A nanobody against a CGNR zinc finger protein

We start with a nanobody of 124 residues and its target, a CGNR zinc finger domain-containing protein from Actinomycetes. As for how the nanobody sits, the modelling cannot place it anywhere with confidence. All the structures and binding outcomes we discuss are computed, and none is measured.

Here is the target: MTGQWVDGHDGGRRLFEAGAPSLDFAATAPGGLGDTGGELLATATTLDAWLAERHPQLTITPASEGDLRDARLLREAIDRLARARADHDPLEPDDIDTVNLYAASPDIPPALDGGRRQAGAGRIRVAQALSALARDAVEVLAADDADRIRRCAADDCRTVYRDTSRTGSRRWCSMQRCGNRAKVRAHRARTRTEAS

And here is the starting nanobody: DVQLVESGGGLVHPGGSLRLSCAASGRNFRIFNFGWFRQAPGKDREFVAAIRGDEGTTYYADSVQGRFTISRDNDKNSVYLQMNSLKPEDTAVYYCAAGYIYHTGTRPEDYNYWGRGTQVTVSS

Folding the sequences together gives this model.
């Protein structure tokens, strides 16, 4: 599953998607999805919650403070690389090395259902989830369609997304979140100008 | 995932007290904020109280501050709302909700799972 479920303005739920799991991860940083533009992964327990939502069939060993530090380092590297790709800038070698380091560790192996006994079945470590995110970032950043990696058009949003639409015309990381805010602000500015 | 079952609603006179319970099923109780919301007929669902899973910080709507107390019991996977000094305007269906702790927890959109509700009626 990609994306993060958020509630809509009318009490409904909607899925937020940045277009890839690694970009959804980057969106947890300040200036992204946070309620006040703050840090969504503020503690090891918030990292546990974020990972648990994305792996509902797995038990993830609770994150240590070191795991949280690793998660934030990887996230910042992915965010900088995705931003450089969106700007058509060269990718920083140190950030590439960071992503490749985490991608090299074991990720989440595929498994068949219906087995009888397996030590540690359905259990993973945080490092395995981080490796999966890093490997997704490698695929996203290396793809031939990298020109679909873009900055959100909203001036108060720092999210980078991948436009997966057929026409390539997506301007915001989410219409329901950032597009509507931008349209509401533009409407209010026009009504103030017309009243003068 | 998480299933929530409220209980403890009923009829009470103004100035009285009730204690609502919310039994939560599932694992990893600490990764969820829990909240109580209420909805009176013809009105929108409104925030009442929340308790955070990570540090236990509590939040209350202004209308209930000082009268209501939210608490949680991790051993019983239960969340409680102690309601004192009840007023007729507290009459509503009360809903228990659970949301991942990476949200603040004071808005309905911060919550992923909802109970079916329990009726509270404050009447003379």
């Amino acid at each position: 599953m990609t994306g993060q479920w958020v509630d809509g303005h009318d009490g409904g739920r909607r899925l937020f998607e940045a277009g890839a799991p690694s970009l959804d991860f980057a969106a947890t940083a300040p200036g992204g999805l946070g309620d006040t533009g703050g840090e969504l992964l503020a503690t090891a327990t918030t990292l546990d919650a974020w990972l648990a939502e994305r792996h509902p069939q797995l038990t993830i060993t609770p994150a240590s403070e070191g795991d949280l530090r690793d998660a934030r380092l990887l996230r910042e590297a992915i965010d900088r690389l995705a931003r450089a790709r969106a700007d058509h800038d060269p990718l920083e070698p140190d950030d590439i090395d960071t992503v490749n380091l985490y991608a090299a560790s074991p990720d989440i192996p595929p498994a068949l259902d219906g087995g009888r006994r397996q030590a540690g079945a359905g259990r993973i470590r945080v490092a395995q989830a981080l490796s999966a995110l890093a490997r997704d970032a490698v695929e996203v950043l290396a793809a031939d369609d990298a020109d679909r990696i873009r900055r959100c058009a909203a001036d108060d949003c720092r999210t980078v997304y991948r436009d997966t639409s057929r026409t390539g015309s997506r301007r915001w990381c989410s219409m329901q979140r950032c597009g509507n805010r931008a349209k509401v602000r533009a409407h209010r500015a026009r009504t103030r100008t017309e009243a003068s | 995932d998480v299933q929530l079952v409220e209980s403890g609603g009923g009829l009470v006179h103004p100035g009285g007290s009730l204690r609502l319970s919310c039994a939560a099923s599932g694992r990893n109780f600490r990764i969820f904020n829990f909240g109580w919301f209420r909805q009176a007929p013809g009105k929108d669902r409104e925030f009442v109280a929340a308790i955070r899973g990570d540090e236990g910080t509590t939040y209350y709507a202004d209308s209930v501050q000082g009268r209501f107390t939210i608490s949680r019991d991790n051993d019983k996977n239960s969340v409680y709302l102690q309601m004192n000094s009840l007023k007729p305007e507290d009459t509503a269906v009360y809903y228990c909700a659970a949301g991942y702790i990476y949200h603040t927890g004071t808005r309905p959109e911060d919550y992923n799972y909802w109970g079916r509700g329990t009726q509270v009626t404050v009447s003379s």

Residues are numbered sequentially along each chain, without an antibody scheme. Each mutant is built on and compared with the template, our best design so far. Mutations are always in the nanobody.

We begin in CDR3, changing threonine 104 to aspartate and asparagine 112 to serine, and the predicted effect is positive. The nanobody now settles into a definite pose. Yet Asp104 has no steady partner and Ser112 only grazes the target's Glu53, so their contacts don't explain the gain, and we cannot credit either alone. This mutant becomes the template.

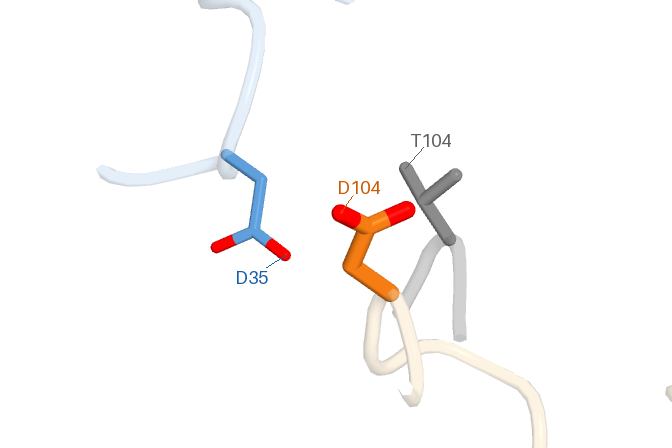
Threonine 104 to aspartate near the target's Asp35, with the old side chain in gray, the new one in orange and target residues in blue. These views use one predicted model apiece and draw its polar contacts as dashes; only those that persist from model to model count as bonds in the text.

Arginine 107 to lysine, also in CDR3, leaves predicted binding about the same. The arginine forms a salt bridge with the target's Asp35, while lysine keeps the charge but finds no lasting contact. That bridge apparently contributes little, and the template stays.

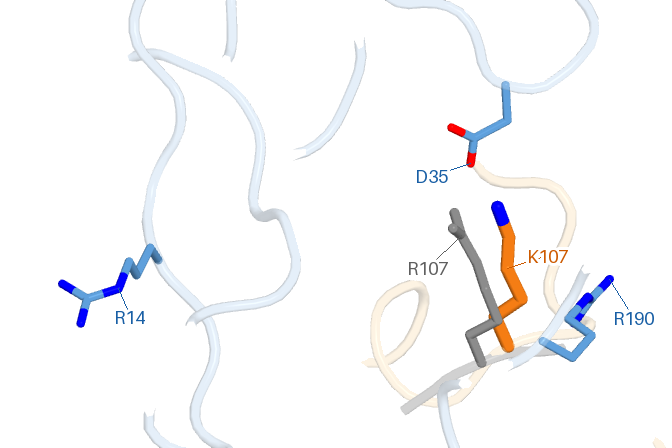
Arginine 107 to lysine, with the target's Arg14, Asp35 and Arg190.

Staying in this loop, tyrosine 102 to aspartate together with glutamate 109 to tyrosine scores far below the template, and the pose becomes uncertain. In the template, Tyr102 rests against the target's Leu40, Ala49 and Trp50 and hydrogen-bonds to Glu53 and Arg54, whereas Glu109 just brushes Gly12 and Arg13. A carboxylate may be unwelcome between those hydrophobic residues and Glu53, but either mutation could be responsible.

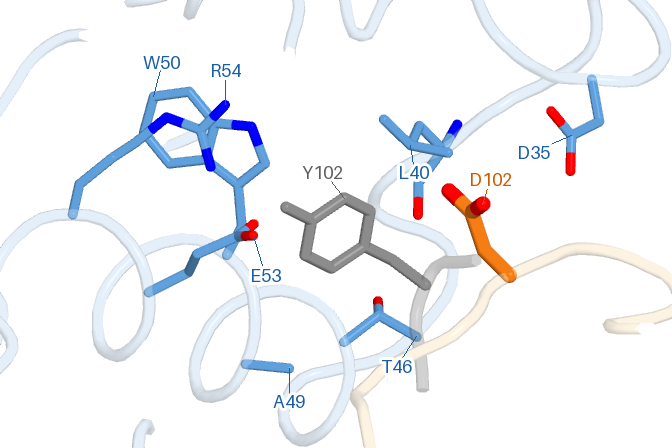
Tyrosine 102 to aspartate, laid onto the template's pose, with the target's Leu40, Ala49, Trp50, Glu53 and Arg54.

With arginine 107 to glutamine, the prediction hardly moves. The neutral amide gives up both the charge and the salt bridge to the target's Asp35, and makes no steady contact in return. Positive charge seems dispensable here, though we keep the arginine.

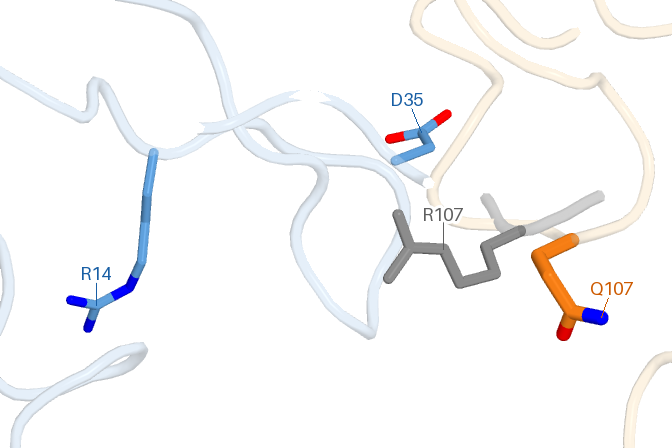
Arginine 107 to glutamine, with the target's Arg14 and Asp35.

Tyrosine 111 to glutamate, in CDR3, is predicted to impair binding severely, leaving no reliable pose. Tyr111 has no persistent contact with the target, so the contacts offer no explanation. Perhaps its ring supports the shape of the loop.

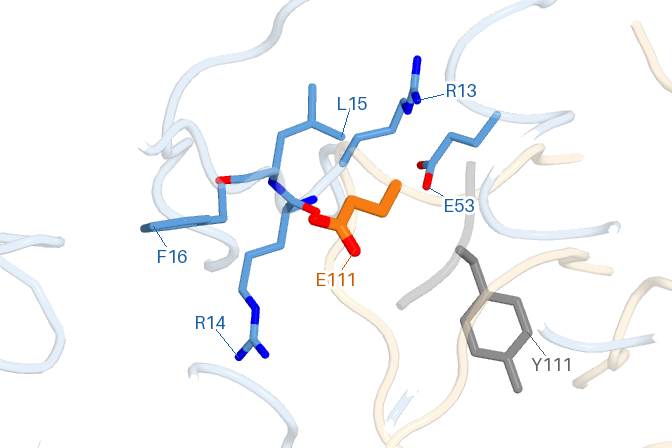
Tyrosine 111 to glutamate, laid onto the template's pose, with the target's Arg13, Phe16 and Glu53.

Isoleucine 101 to leucine gives a poorer predicted binder. Ile101, in CDR3, lies against Thr45 and Thr46 on a target helix, and with leucine the nanobody cannot be placed confidently. The two side chains are equally large and similarly hydrophobic, which suggests that the position of the branch matters.

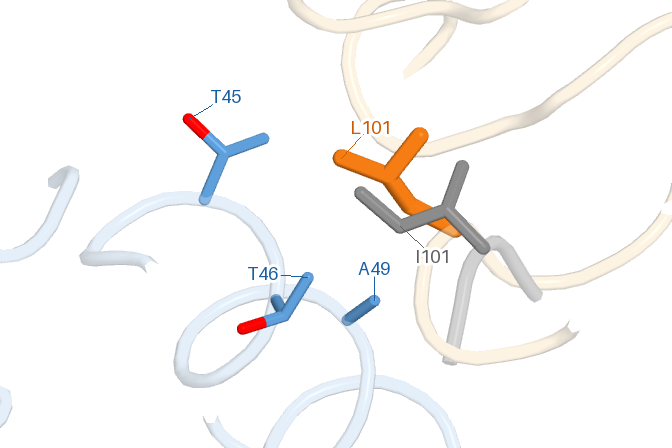
Isoleucine 101 to leucine, with the target's Thr45, Thr46 and Ala49.

For tyrosine 102 to arginine, the predicted effect is negative. The tyrosine touches the target's Leu40, Ala49 and Trp50 and bonds to Glu53 and Arg54, but the mutant has no dependable pose. Although arginine could in principle pair with Glu53, its charge may sit badly beside Arg54 and the hydrophobic residues.

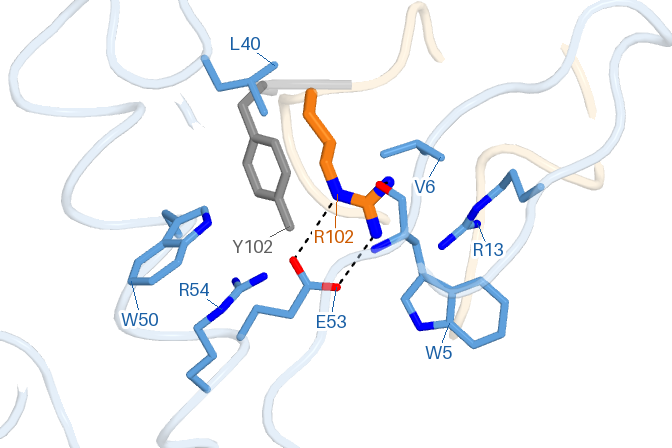
Tyrosine 102 to arginine, with the target's Leu40, Trp50, Glu53 and Arg54.

Isoleucine 101 to tyrosine is predicted to destabilize the complex greatly. The packing against the target's Thr45 and Thr46 gives way to an unsettled pose. A long aromatic side chain probably cannot fit where the compact, branched isoleucine does.

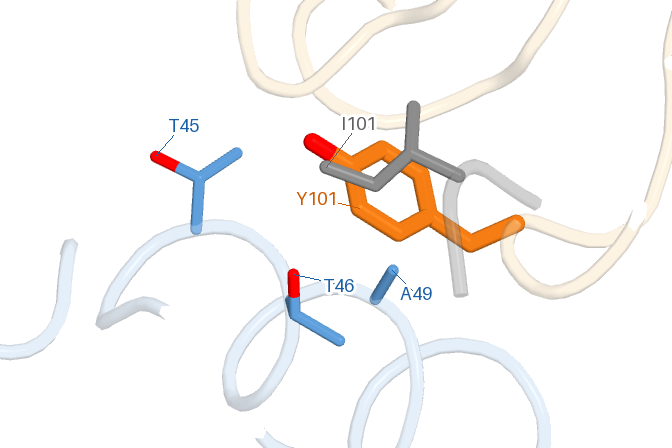
Isoleucine 101 to tyrosine, with the target's Thr45, Thr46 and Ala49.

Next we combine tyrosine 102 to alanine with aspartate 104 to glutamate, and the mutant scores far below the template, with no clear placement. Alanine cannot make the tyrosine's hydrogen bonds to the target's Glu53 and Arg54, and offers little surface to Leu40 and Trp50. Asp104 has no steady contact to lose, but lengthening it could still do harm, so the blame remains unassigned.

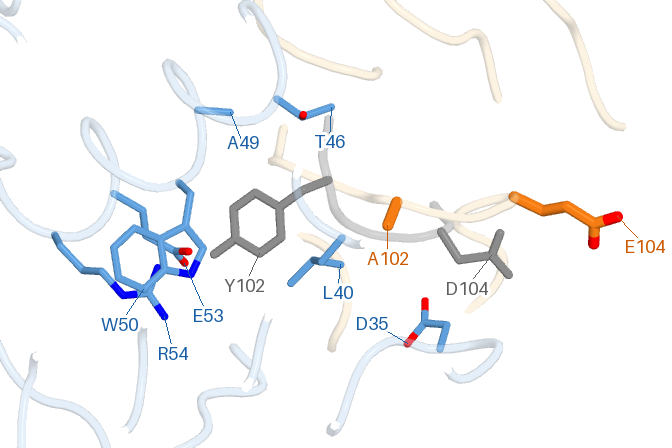
Tyrosine 102 to alanine and aspartate 104 to glutamate, laid onto the template's pose, with the target's Asp35, Leu40, Trp50, Glu53 and Arg54.

Isoleucine 101 to serine is predicted to impair binding, and again the pose is uncertain. A small polar side chain presumably covers the target's Thr45 and Thr46 poorly. Taken with leucine and tyrosine, this suggests a need for both the nonpolar surface and the shape of isoleucine.

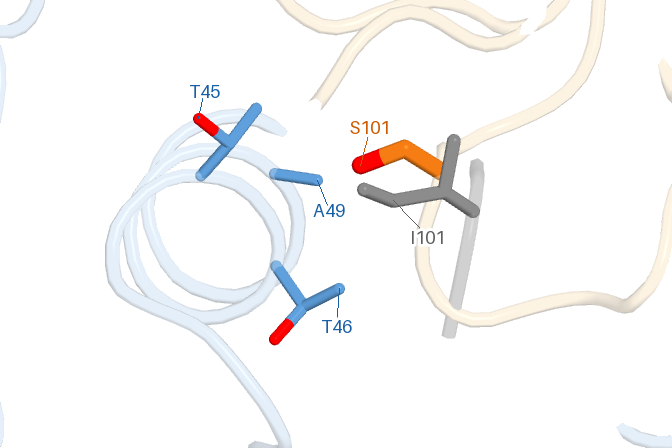
Isoleucine 101 to serine, with the target's Thr45, Thr46 and Ala49.

Tyrosine 100 to tryptophan, paired with serine 112 back to asparagine, yields a poorer predicted binder that lacks a settled pose. In the template, Tyr100 of CDR3 lies along the target's Ala49, Ala52 and Glu53, and Ser112 lightly touches Glu53. The larger ring may crowd that helix, or the serine may matter more than its contact implies. This mutant cannot tell us which.

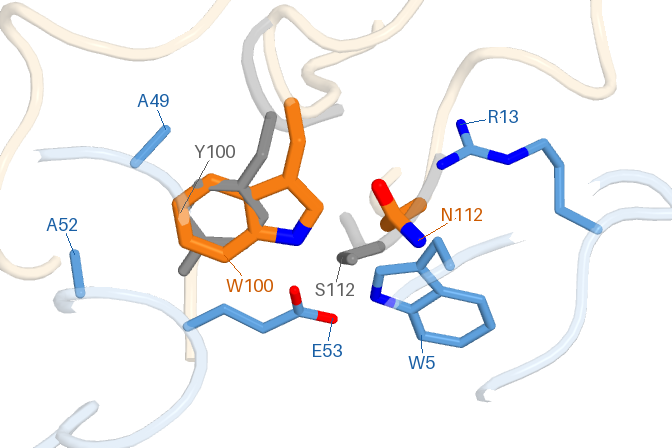
Tyrosine 100 to tryptophan and serine 112 to asparagine, with the target's Ala49, Ala52 and Glu53.

Over in CDR2, aspartate 54 to glutamate is predicted to improve binding. The aspartate makes no steady contact, whereas glutamate hydrogen-bonds to the target's Thr43 and Thr45 and leans on Thr45. The charge is unchanged, so the extra methylene probably supplies the reach needed to meet those threonines. We take this as the template.

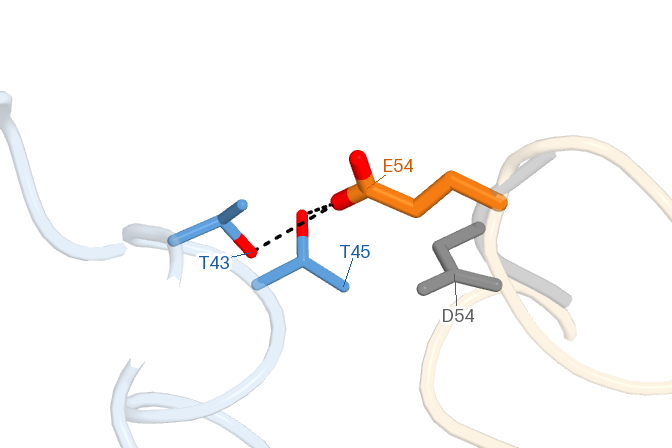
Aspartate 54 to glutamate, with the target's Thr43 and Thr45.

Aspartate 104 back to threonine scores above that template and replaces it. Asp104 now lies close to the target's Asp35, one negative charge beside another. Threonine removes that pairing and hydrogen-bonds to the target's Asp7, both plausible sources of the gain. Elsewhere, Tyr102 adds packing against the target's Thr46, and Glu109 gains a backbone hydrogen bond to Arg13. So a mutation adopted as part of a pair is worth retesting alone.

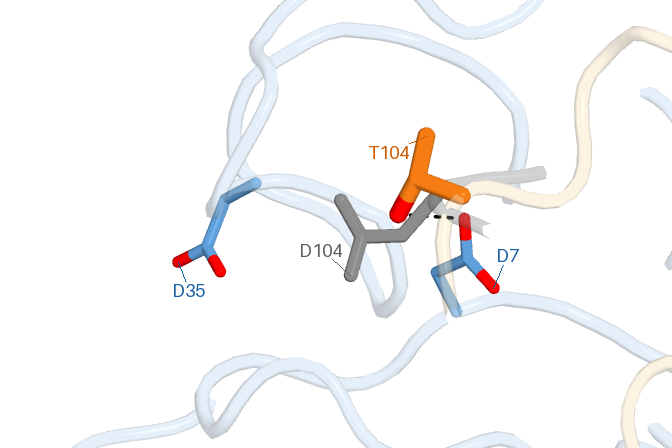
Aspartate 104 to threonine, with the target's Asp7 and Asp35.

Arginine 107 to aspartate makes no real difference to predicted binding. Arg107 at this stage rests on the target's Gly12, and aspartate has no lasting contact. The pose shifts, taking Tyr102 off the target's Thr46 but also moving the nanobody's Asp110 away from the like-charged Asp7, changes that may offset each other. Even reversed charge is tolerated, and the template stands.

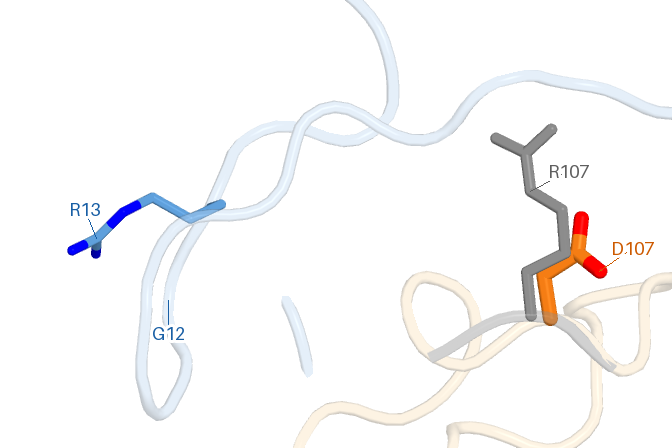
Arginine 107 to aspartate, with the target's Gly12 and Arg13.

Tyrosine 102 to lysine is a far poorer predicted binder, with no trustworthy pose. The tyrosine it replaces lies against the target's Thr46, Ala49 and Trp50 and hydrogen-bonds to Glu53 and Arg54. As with arginine, the likely trouble is a positive charge in a partly hydrophobic site next to Arg54.

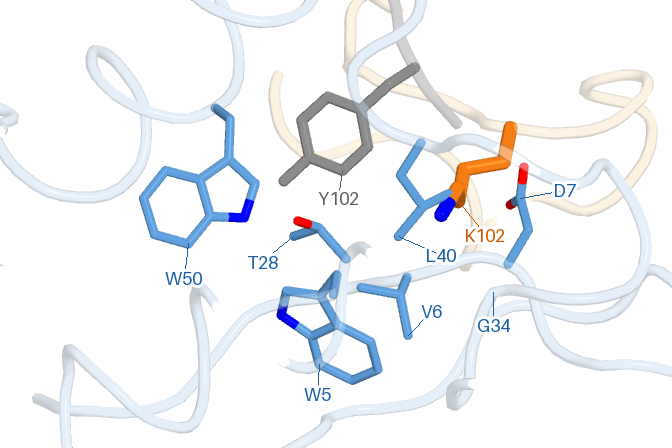
Tyrosine 102 to lysine, laid onto the template's pose, with the target's Trp5, Leu40 and Trp50.

Aspartate 110 to tryptophan, in CDR3, is predicted to stabilize the complex. The aspartate touches the target's Arg13 and makes a backbone hydrogen bond to it, but sits near the negative Asp7. Tryptophan spreads across Trp5, Val6, Asp7, Gly12 and Arg13 in the target's strands, and hydrogen-bonds to the backbone at Gly11 and Gly12. Broad packing and relief from repulsion seem to outweigh the loss of a contact between the nanobody's His103 and Trp5. We carry this mutation forward.

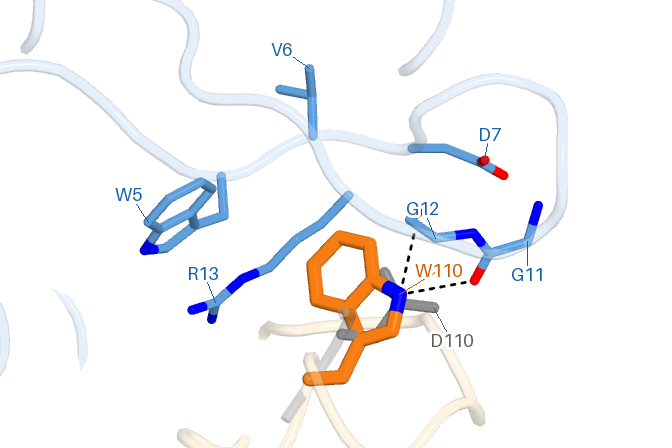
Aspartate 110 to tryptophan, with the target's Trp5, Val6, Asp7, Gly11, Gly12 and Arg13.

In CDR1, isoleucine 31 to valine has a positive predicted effect and gives us a new template. Both side chains touch the target's Asp48 and Ala49, so the local contacts don't account for it. Nearby, the nanobody's Arg27 trades a hydrogen bond to the backbone of Ala52 for one to the backbone of Gln57, against which it also packs. The framework residue Asp1 gains a backbone-to-backbone hydrogen bond with the target's Pro56. Possibly the smaller valine lets this edge of the nanobody settle differently.

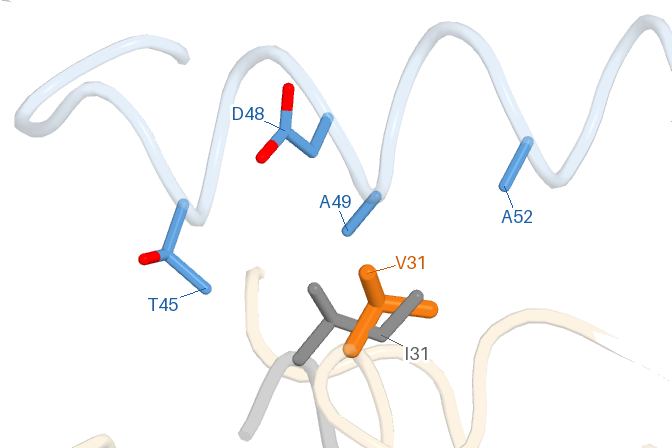
Isoleucine 31 to valine, with the target's Thr45, Asp48, Ala49 and Ala52.

Tyrosine 102 to asparagine scores about level with the template, which we retain. Asparagine still touches the target's Thr46 and Ala49, but gives up Leu40, Trp50 and the hydrogen bonds to Glu53 and Arg54. So the ring is not essential in this design. Neutrality may matter more, or the contacts gained elsewhere may now make this position more forgiving.

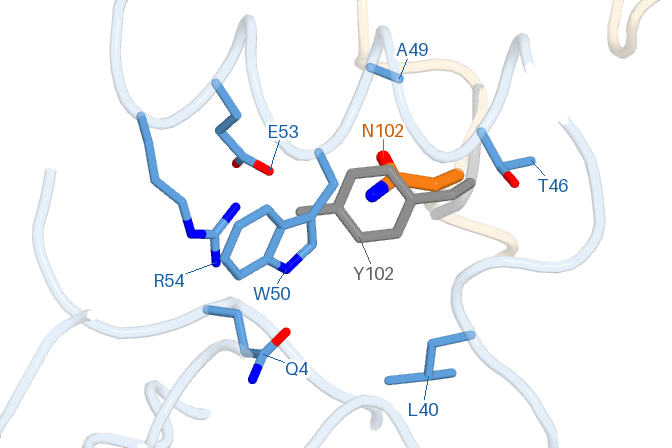
Tyrosine 102 to asparagine, with the target's Leu40, Thr46, Ala49, Trp50, Glu53 and Arg54.

Our best design, then, differs from the start by Val31, Glu54, Trp110 and Ser112. It is a far better predicted binder, and its interface is modelled with confidence.

Its sequence is: DVQLVESGGGLVHPGGSLRLSCAASGRNFRVFNFGWFRQAPGKDREFVAAIRGEEGTTYYADSVQGRFTISRDNDKNSVYLQMNSLKPEDTAVYYCAAGYIYHTGTRPEWYSYWGRGTQVTVSS

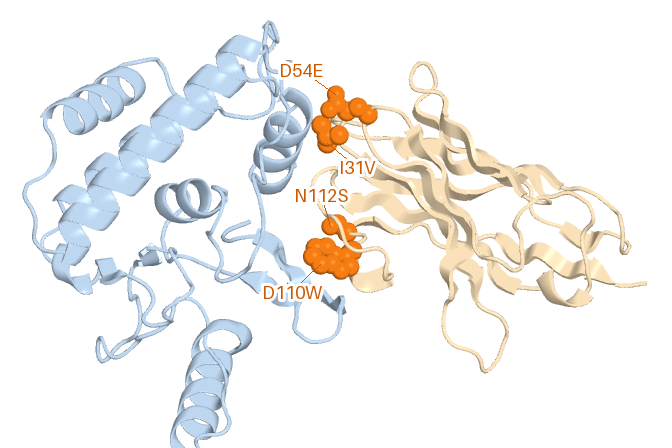
The whole final complex, with the target in pale blue, the nanobody in pale orange and the side chains that differ from the start as orange spheres.

So what does this target want? The predictions favor covering its helical face from Thr45 to Arg54, with the nanobody's Tyr100 along the helix, the branched Ile101 on the threonines, a neutral tyrosine or asparagine at 102, and a compact valine at 31. At one edge they favor glutamate at 54, long enough to reach the target's Thr43 and Thr45. At another, the nanobody's Arg27, Asn28 and Arg30 hydrogen-bond to the target's backbone between Gln57 and Ile60, and Arg30 pairs with Asp48, although these positions are untested. On the target's strands, from Trp5 to Arg13, the predictions favor a broad aromatic side chain, supplied by Trp110.

They disfavor aspartate at 104 and 110, near the target's Asp35 and Asp7, as well as positive charge at 102, every replacement tried for Ile101, and glutamate in place of Tyr111. Position 107 accepts positive, neutral and negative side chains alike, with little change in predicted binding.